The target is a hemerythrin-like domain-containing protein from Dysgonomonadaceae: MNQNRYKLDDVDYLPFMFGIEKIDSDHRHLIGIFNRMSEKADQEESTDFIKIIDELEKYSNFHFANEETLMKKANFDEIEEHVIQHQIFRQKINDFKTSIQFGSSTLEVEIVVFLRKWLLKHIIECDAKYVSSIKEYLNREEKNNLL

The starting design is a 77-residue minibinder: SLSLEEQARLKMERYEEIRDNLEEMVQFRMSLALEIYEIKEELFEGDMTEEEKEEAKEYIEMLKEILIKVSEVVRAQ

Backbone model:
Amino acid sequence: MNQNRYKLDDVDYLPFMFGIEKIDSDHRHLIGIFNRMSEKADQEESTDFIKIIDELEKYSNFHFANEETLMKKANFDEIEEHVIQHQIFRQKINDFKTSIQFGSSTLEVEIVVFLRKWLLKHIIECDAKYVSSIKEYLNREEKNNLL
Amino acid sequence: SLSLEEQARLKMERYEEIRDNLEEMVQFRMSLALEIYEIKEELFEGDMTEEEKEEAKEYIEMLKEILIKVSEVVRAQ
Repeated sequence: MNQNRYKLDDVDYLPFMFGIEKIDSDHRHLIGIFNRMSEKADQEESTDFIKIIDELEKYSNFHFANEETLMKKANFDEIEEHVIQHQIFRQKINDFKTSIQFGSSTLEVEIVVFLRKWLLKHIIECDAKYVSSIKEYLNREEKNNLL
Repeated sequence: SLSLEEQARLKMERYEEIRDNLEEMVQFRMSLALEIYEIKEELFEGDMTEEEKEEAKEYIEMLKEILIKVSEVVRAQ
């Protein structure tokens, strides 16, 4: 995400949109949070920065729960590896929040850069692996159980 | 591939080869997205000449055109 020279447009969102409504909505929200984090880090407004990190933590946990539910229902065969990546991210956020509370303001920019790169690459690389399995599950559910 | 234009052409050939295969298309979109992301980071934080920046921007636009095609397949499937 580039806050300085480039505005995000619909094409920039495409790699995070898989055609799975609930997941796509979550990804759009996460990208919005990243954009606000980048703005606050550039402005160095520390109180709002901590609030945005908390918001990212909460929404990523919500998103991860949604993904894990769908991966389980679809019997995605790499789900355990995927869940470990989610746990690593949660731990990284907790570690960063603790470090900020103990007073290093220079870490805020480093934290934003790291979290943005990590989560965006996670979505592109790891979430992509479940797309076929989840779509097949959802399609079967529509055909078999039009309830 | 040597030139950026040749690299874009090869990517379009790859799209045509796999356009009926959802799993390969999803993985191909992943590679396109990662490449675009990395080039954008280099443009912002890299040490490029203005000519290199302009070539990179043109290449990003070529990759975006392919990304649009790939994304329509992924979403439609």

The site combines an early stretch of the target, from Gln3 to Gly19, with helical residues between Arg116 and Asn139. It offers hydrophobic side chains, including Leu14, Pro15, Phe18 and Ile124, alongside charged ones. All structures here are computed, and calculation rather than measurement decides whether a change helps, harms or leaves binding alone. Each mutant is built on and compared with the best design so far, the template.

What does R29Q do in the binder's second helix? The mutant is predicted to bind more tightly, and becomes the template. The starting design has no reliable placement on the target, whereas Gln29 hydrogen-bonds to the backbone of target Leu14. A neutral amide may fit here better than a long, charged arginine.

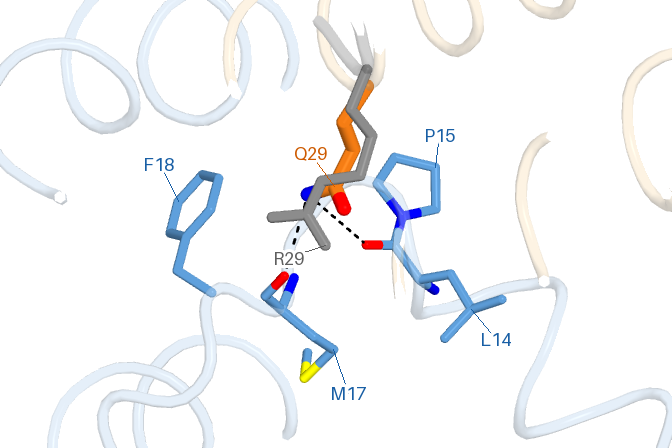
R29Q, with the old side chain in gray, the new in orange, and target Leu14, Pro15, Met17 and Phe18 in blue. Each close-up shows one of several predicted models, with close polar atoms joined by dashes; the discussion ignores those that don't recur across predictions.

How about A33G/F44Y, on the same helix? This is expected to be a stronger binder, and both changes are kept. Ala33 rested against target Pro15 and Ile124, while Gly33 only grazes Pro15, and position 44 makes no lasting contact either way. Contacts with target Glu125 and Met17 also disappear, so the contacts leave the gain unexplained.

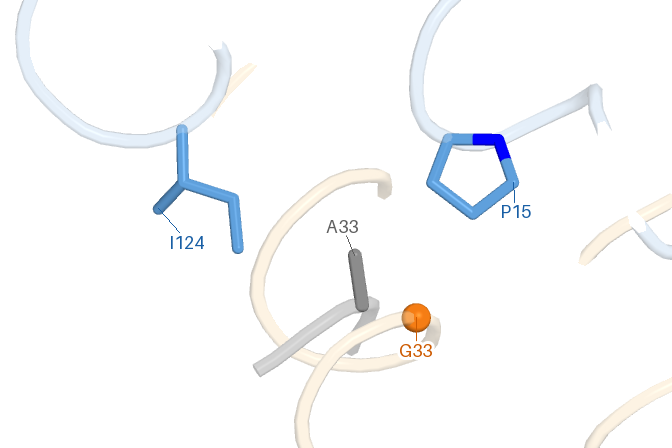
A33G beside target Pro15 and Ile124.

What if V26A/Q29N shortens two side chains? Predicted binding is far weaker, with no dependable pose. Val26 lay against target Ala128 and Val131, and Gln29 hydrogen-bonded to the target backbone at Leu14, Pro15 and Met17. The shorter residues may fall short of these partners, though either could be responsible.

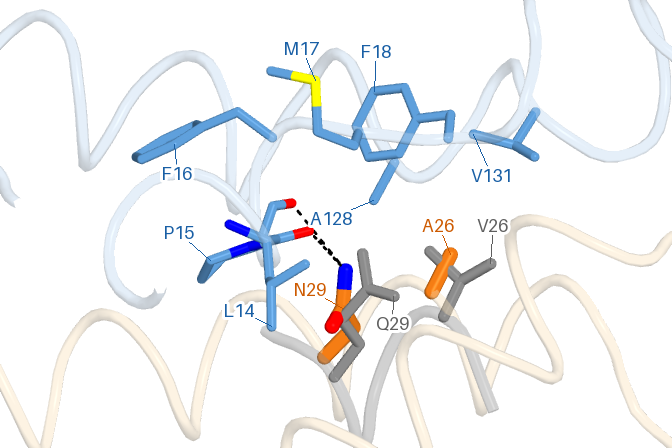
V26A/Q29N among target Leu14, Pro15, Met17, Ala128 and Val131.

How does E23G/L67K fare? It is expected to be a much weaker binder, and cannot be placed with confidence. Glu23 only brushed target Ser132, but Leu67, in the third helix, covered target Leu14 and Pro15. A charge on that hydrophobic patch is probably costly, and glycine may also loosen the second helix.

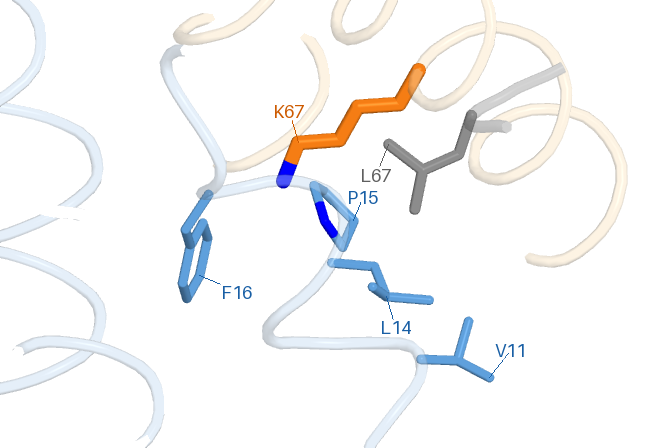
L67K with target Val11, Leu14, Pro15 and Phe16.

What follows from S71M/V74E in the third helix? The mutant is predicted to bind far more weakly, its position again uncertain. Ser71 sat against target Leu14, while Val74 met target Phe18 and made a backbone hydrogen bond to target Lys135. Methionine may crowd the leucine, or glutamate may suit the aromatic ring poorly.

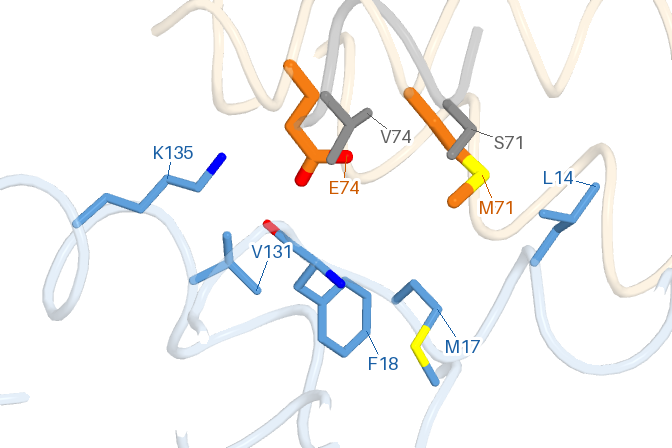
S71M/V74E near target Leu14, Phe18 and Lys135.

And M30S/R75K? Tighter binding is predicted, making this the new template. Met30 touched target Pro15, Phe18, Ile123 and Ile124, of which Ser30 keeps only Ile124. Lys75 meets target Gly19 as arginine did, and Gln29 loses its hydrogen bond to target Pro15. A smaller residue at 30 might let the helix seat more comfortably, but neither change is tested alone.

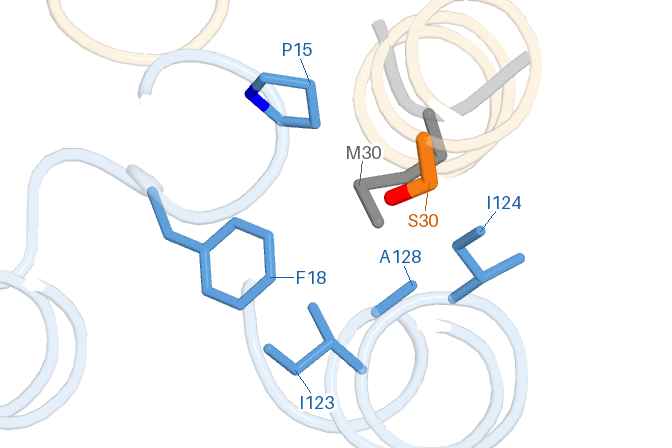
M30S with target Pro15, Phe18, Ile123 and Ile124.

What happens when Y37F removes a hydroxyl? Predicted binding is about the same, and the template stays. The binder's ring trades contact with target Leu120 for target Lys117, suggesting that the hydroxyl adds little in this setting.

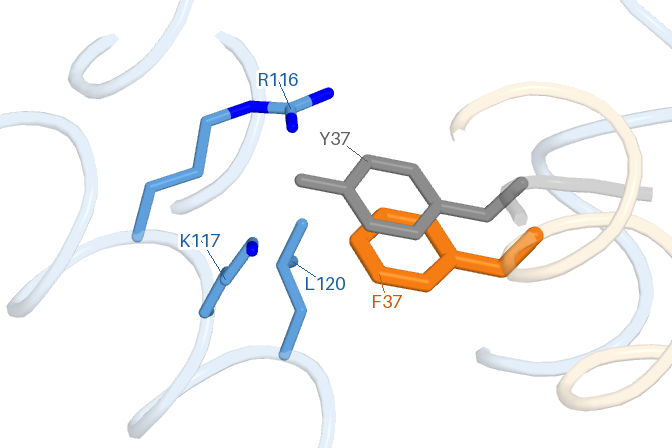
Y37F beside target Arg116, Lys117 and Leu120.

What about V74A on its own? This mutant is expected to be a weaker binder. Ala74 retains the backbone hydrogen bond to target Lys135 but no longer reaches target Phe18. That hydrophobic contact appears to matter, and a new one between binder Tyr44 and target Arg5 does not compensate.

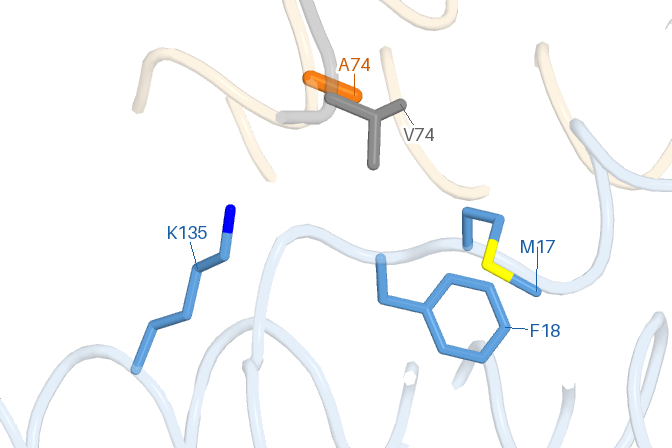
V74A with target Met17, Phe18 and Lys135.

Where does L22E/V74I lead? It is predicted to bind more weakly. Leu22 lay against target Ser132, whereas Glu22 forms a salt bridge with target Lys135. Ile74 keeps valine's contacts, but neighbouring Lys75 leaves target Gly19. An exposed salt bridge may not repay the loss of leucine, or isoleucine may disturb the local fit.

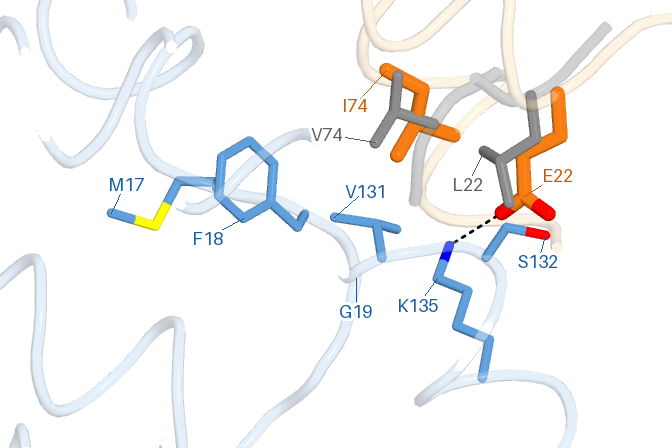
L22E/V74I among target Phe18, Gly19, Ser132 and Lys135.

What comes of G33Q/L67P? A far weaker binder is expected, with no trustworthy pose. Gly33 lay just at the edge of target Pro15, where glutamine may lack room. Proline removes the leucine that covered target Leu14 and Pro15 and probably distorts the third helix. Either change could suffice.

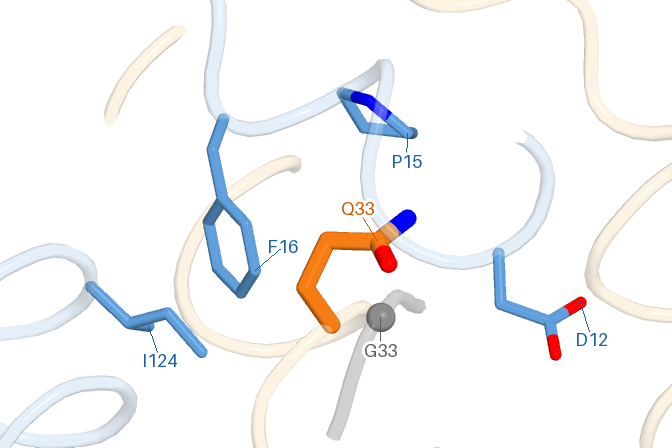
G33Q near target Asp12, Pro15, Phe16 and Ile124.

How does E23D compare? Binding is predicted to be essentially unchanged, so the template keeps Glu23. Glutamate rests against target Ser132, while aspartate hydrogen-bonds to it. Water competes for such bonds, which may be why this one brings no clear benefit.

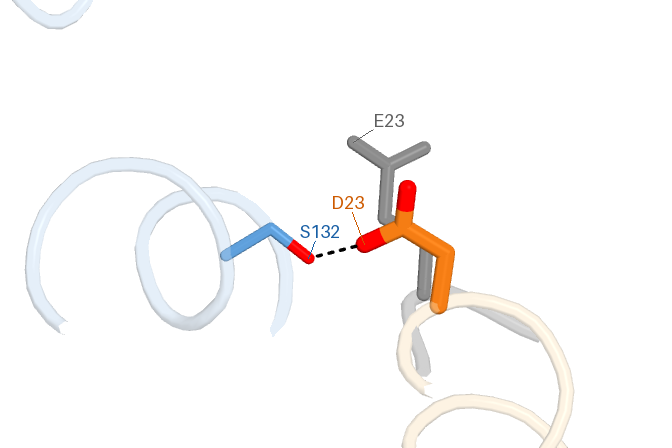
E23D beside target Ser132.

What if Q27H/K75Y introduces two rings? The mutant is predicted to bind more weakly. Position 27 has no persistent target contact before or after. Lys75 sat against target Gly19, whereas Tyr75 only skims target Phe18, Gly19 and Lys135, making a poorly seated tyrosine the likelier cause.

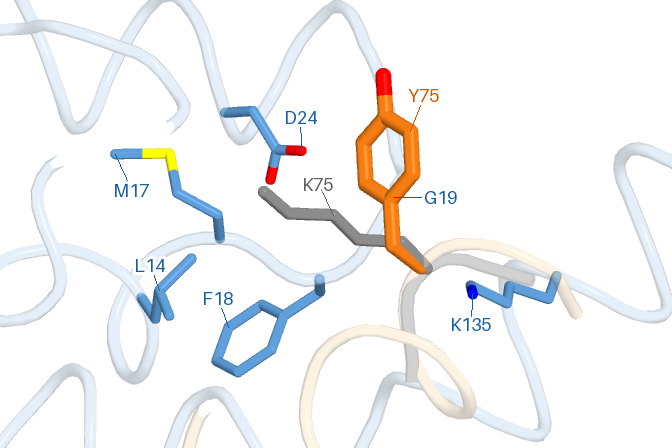
K75Y with target Phe18, Gly19 and Lys135.

What is the effect of Q29V/S71G? Predicted binding weakens sharply. Val29 still touches target Pro15, but its side chain cannot make glutamine's hydrogen bonds to the backbone of target Leu14 and Met17. Gly71 gives up serine's contact with Leu14, and binder Val26 and Val74 both lose target Phe18, so the disturbance seems to spread.

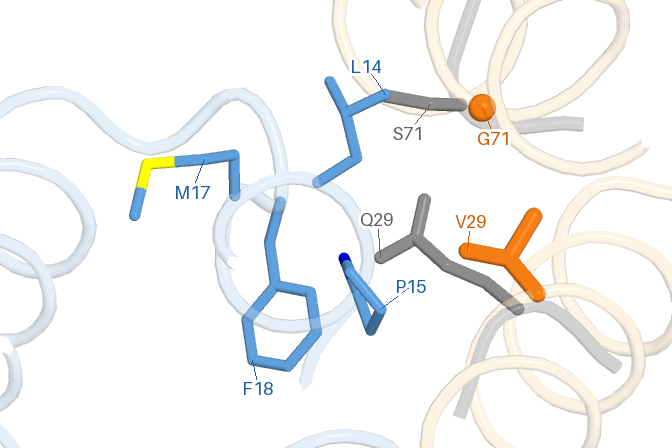
Q29V/S71G near target Leu14, Pro15, Met17 and Phe18.

What happens when E41D/E45D shortens two acids in the second helix? The result is expected to be a stronger binder, and it becomes the template. Neither glutamate engaged the target steadily, but Asp41 forms salt bridges with target Arg5 and Arg116, and Asp45 with Arg5. With charge unchanged, the gain plausibly comes from carboxylate placement. Binder Tyr37 also gains contact with target Leu8, and binder Lys40 switches from target Asp12 to Asp10.

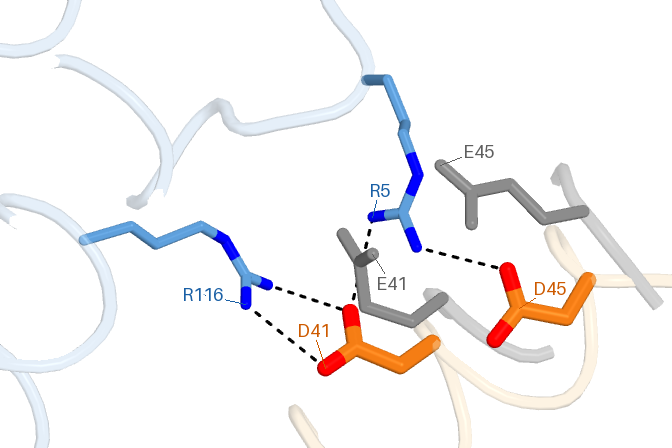
E41D/E45D with target Arg5 and Arg116.

How does Y37F/Q77F behave on this template? It is predicted to bind about as well, and is not adopted. Phe37 loses tyrosine's hydrogen bond to the backbone of target Leu8 but adds contacts with target Asp12, Phe16 and Ile124, perhaps an even trade. The binder's terminal residue 77 only grazes target Lys135 and Asn139 in either form.

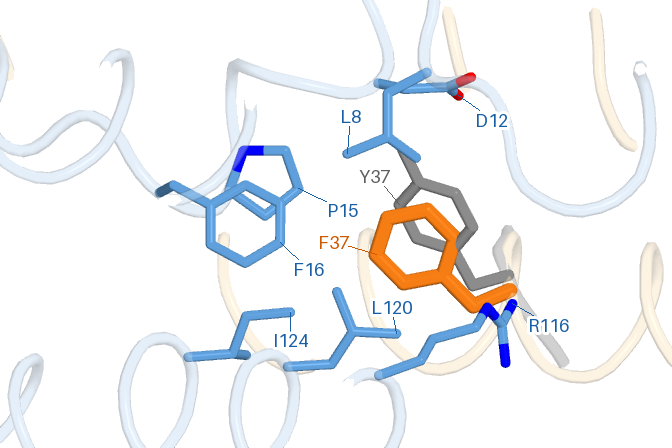
Y37F among target Leu8, Asp12, Phe16, Leu120 and Ile124.

What about adding acids with Y44E/Q77D? Weaker binding is predicted. Glu44 lies against target Arg5 as tyrosine did and adds a salt bridge, while Asp77 remains peripheral. However, binder Tyr37 loses its packing against target Leu8, and binder Lys40 returns from target Asp10 to Asp12. These shifts may outweigh the new charge pair, though the cause is unclear.

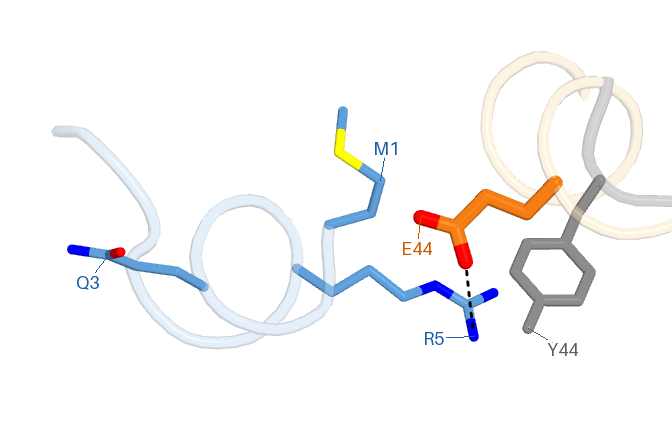
Y44E beside target Met1, Gln3 and Arg5.

What does L22Y/L34A bring? This mutant is expected to be a weaker binder. Leu22 touched target Ser132 and Lys135, whereas Tyr22 meets target Val131 and Lys135 and hydrogen-bonds to the backbone of target Phe18. Ala34, though, loses leucine's hold on target Leu120, Ile124 and Glu125, which plausibly costs more than tyrosine supplies.

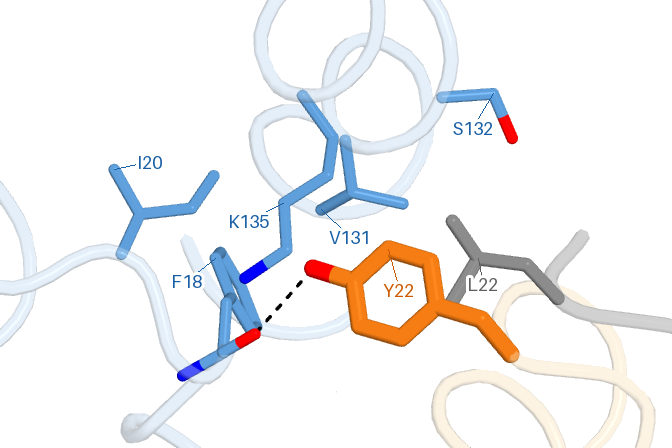
L22Y with target Phe18, Val131, Ser132 and Lys135.

And how does D41E/K75W do? It is predicted to bind more weakly. Glu41 preserves the salt bridges to target Arg5 and Arg116, and Trp75 still meets target Gly19, so these contacts do not explain the decline. Elsewhere, binder Lys40 moves from target Asp10 to Asp12, and binder Leu67 loses target Val11, but both shifts also occur without penalty in Y37F/Q77F.

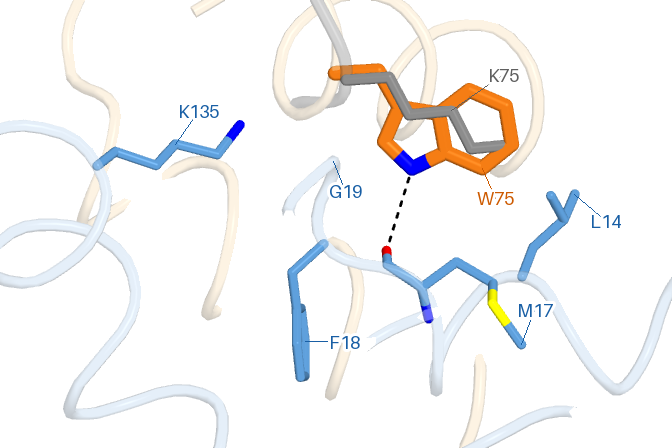
K75W near target Leu14, Met17, Phe18, Gly19 and Lys135.

The best design therefore carries R29Q/M30S/A33G/E41D/F44Y/E45D/R75K. It has a confidently modelled interface and is predicted to bind far more tightly than the starting design.

Its sequence is: SLSLEEQARLKMERYEEIRDNLEEMVQFQSSLGLEIYEIKDELYDGDMTEEEKEEAKEYIEMLKEILIKVSEVVKAQ

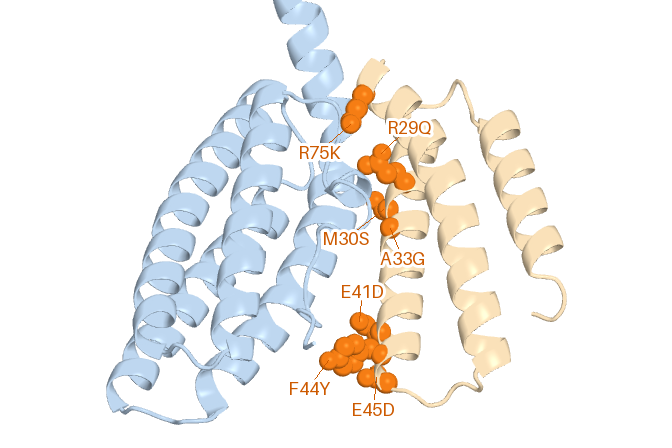
The whole final complex, with the target pale blue, the binder pale orange and side chains that differ from the start as orange spheres.

What, then, does this target want from a binder? The predictions favor glutamine at binder position 29, hydrogen-bonding to the backbone of target Leu14 and Met17, with small residues nearby at 30 and 33. Around it they favor hydrophobic side chains: Val26 and Val74 against target Phe18, Leu34 against target Leu120 and Ile124, and Leu67, accompanied by Ser71, over target Leu14. Aspartates at 41 and 45 suit the target's patch of Arg5 and Arg116, and position 37 accepts either tyrosine or phenylalanine.

The predictions disfavor trimming binder Val74 to alanine. With less certainty, because the changes come in pairs, they also argue against replacing Gln29, shrinking Val26 or Leu34, putting charge at 67 or 74 or proline at 67, enlarging 33 or 71, and placing an aromatic ring at 75. An added salt bridge or hydrogen bond does not by itself ensure tighter predicted binding, especially when existing packing is lost along the way.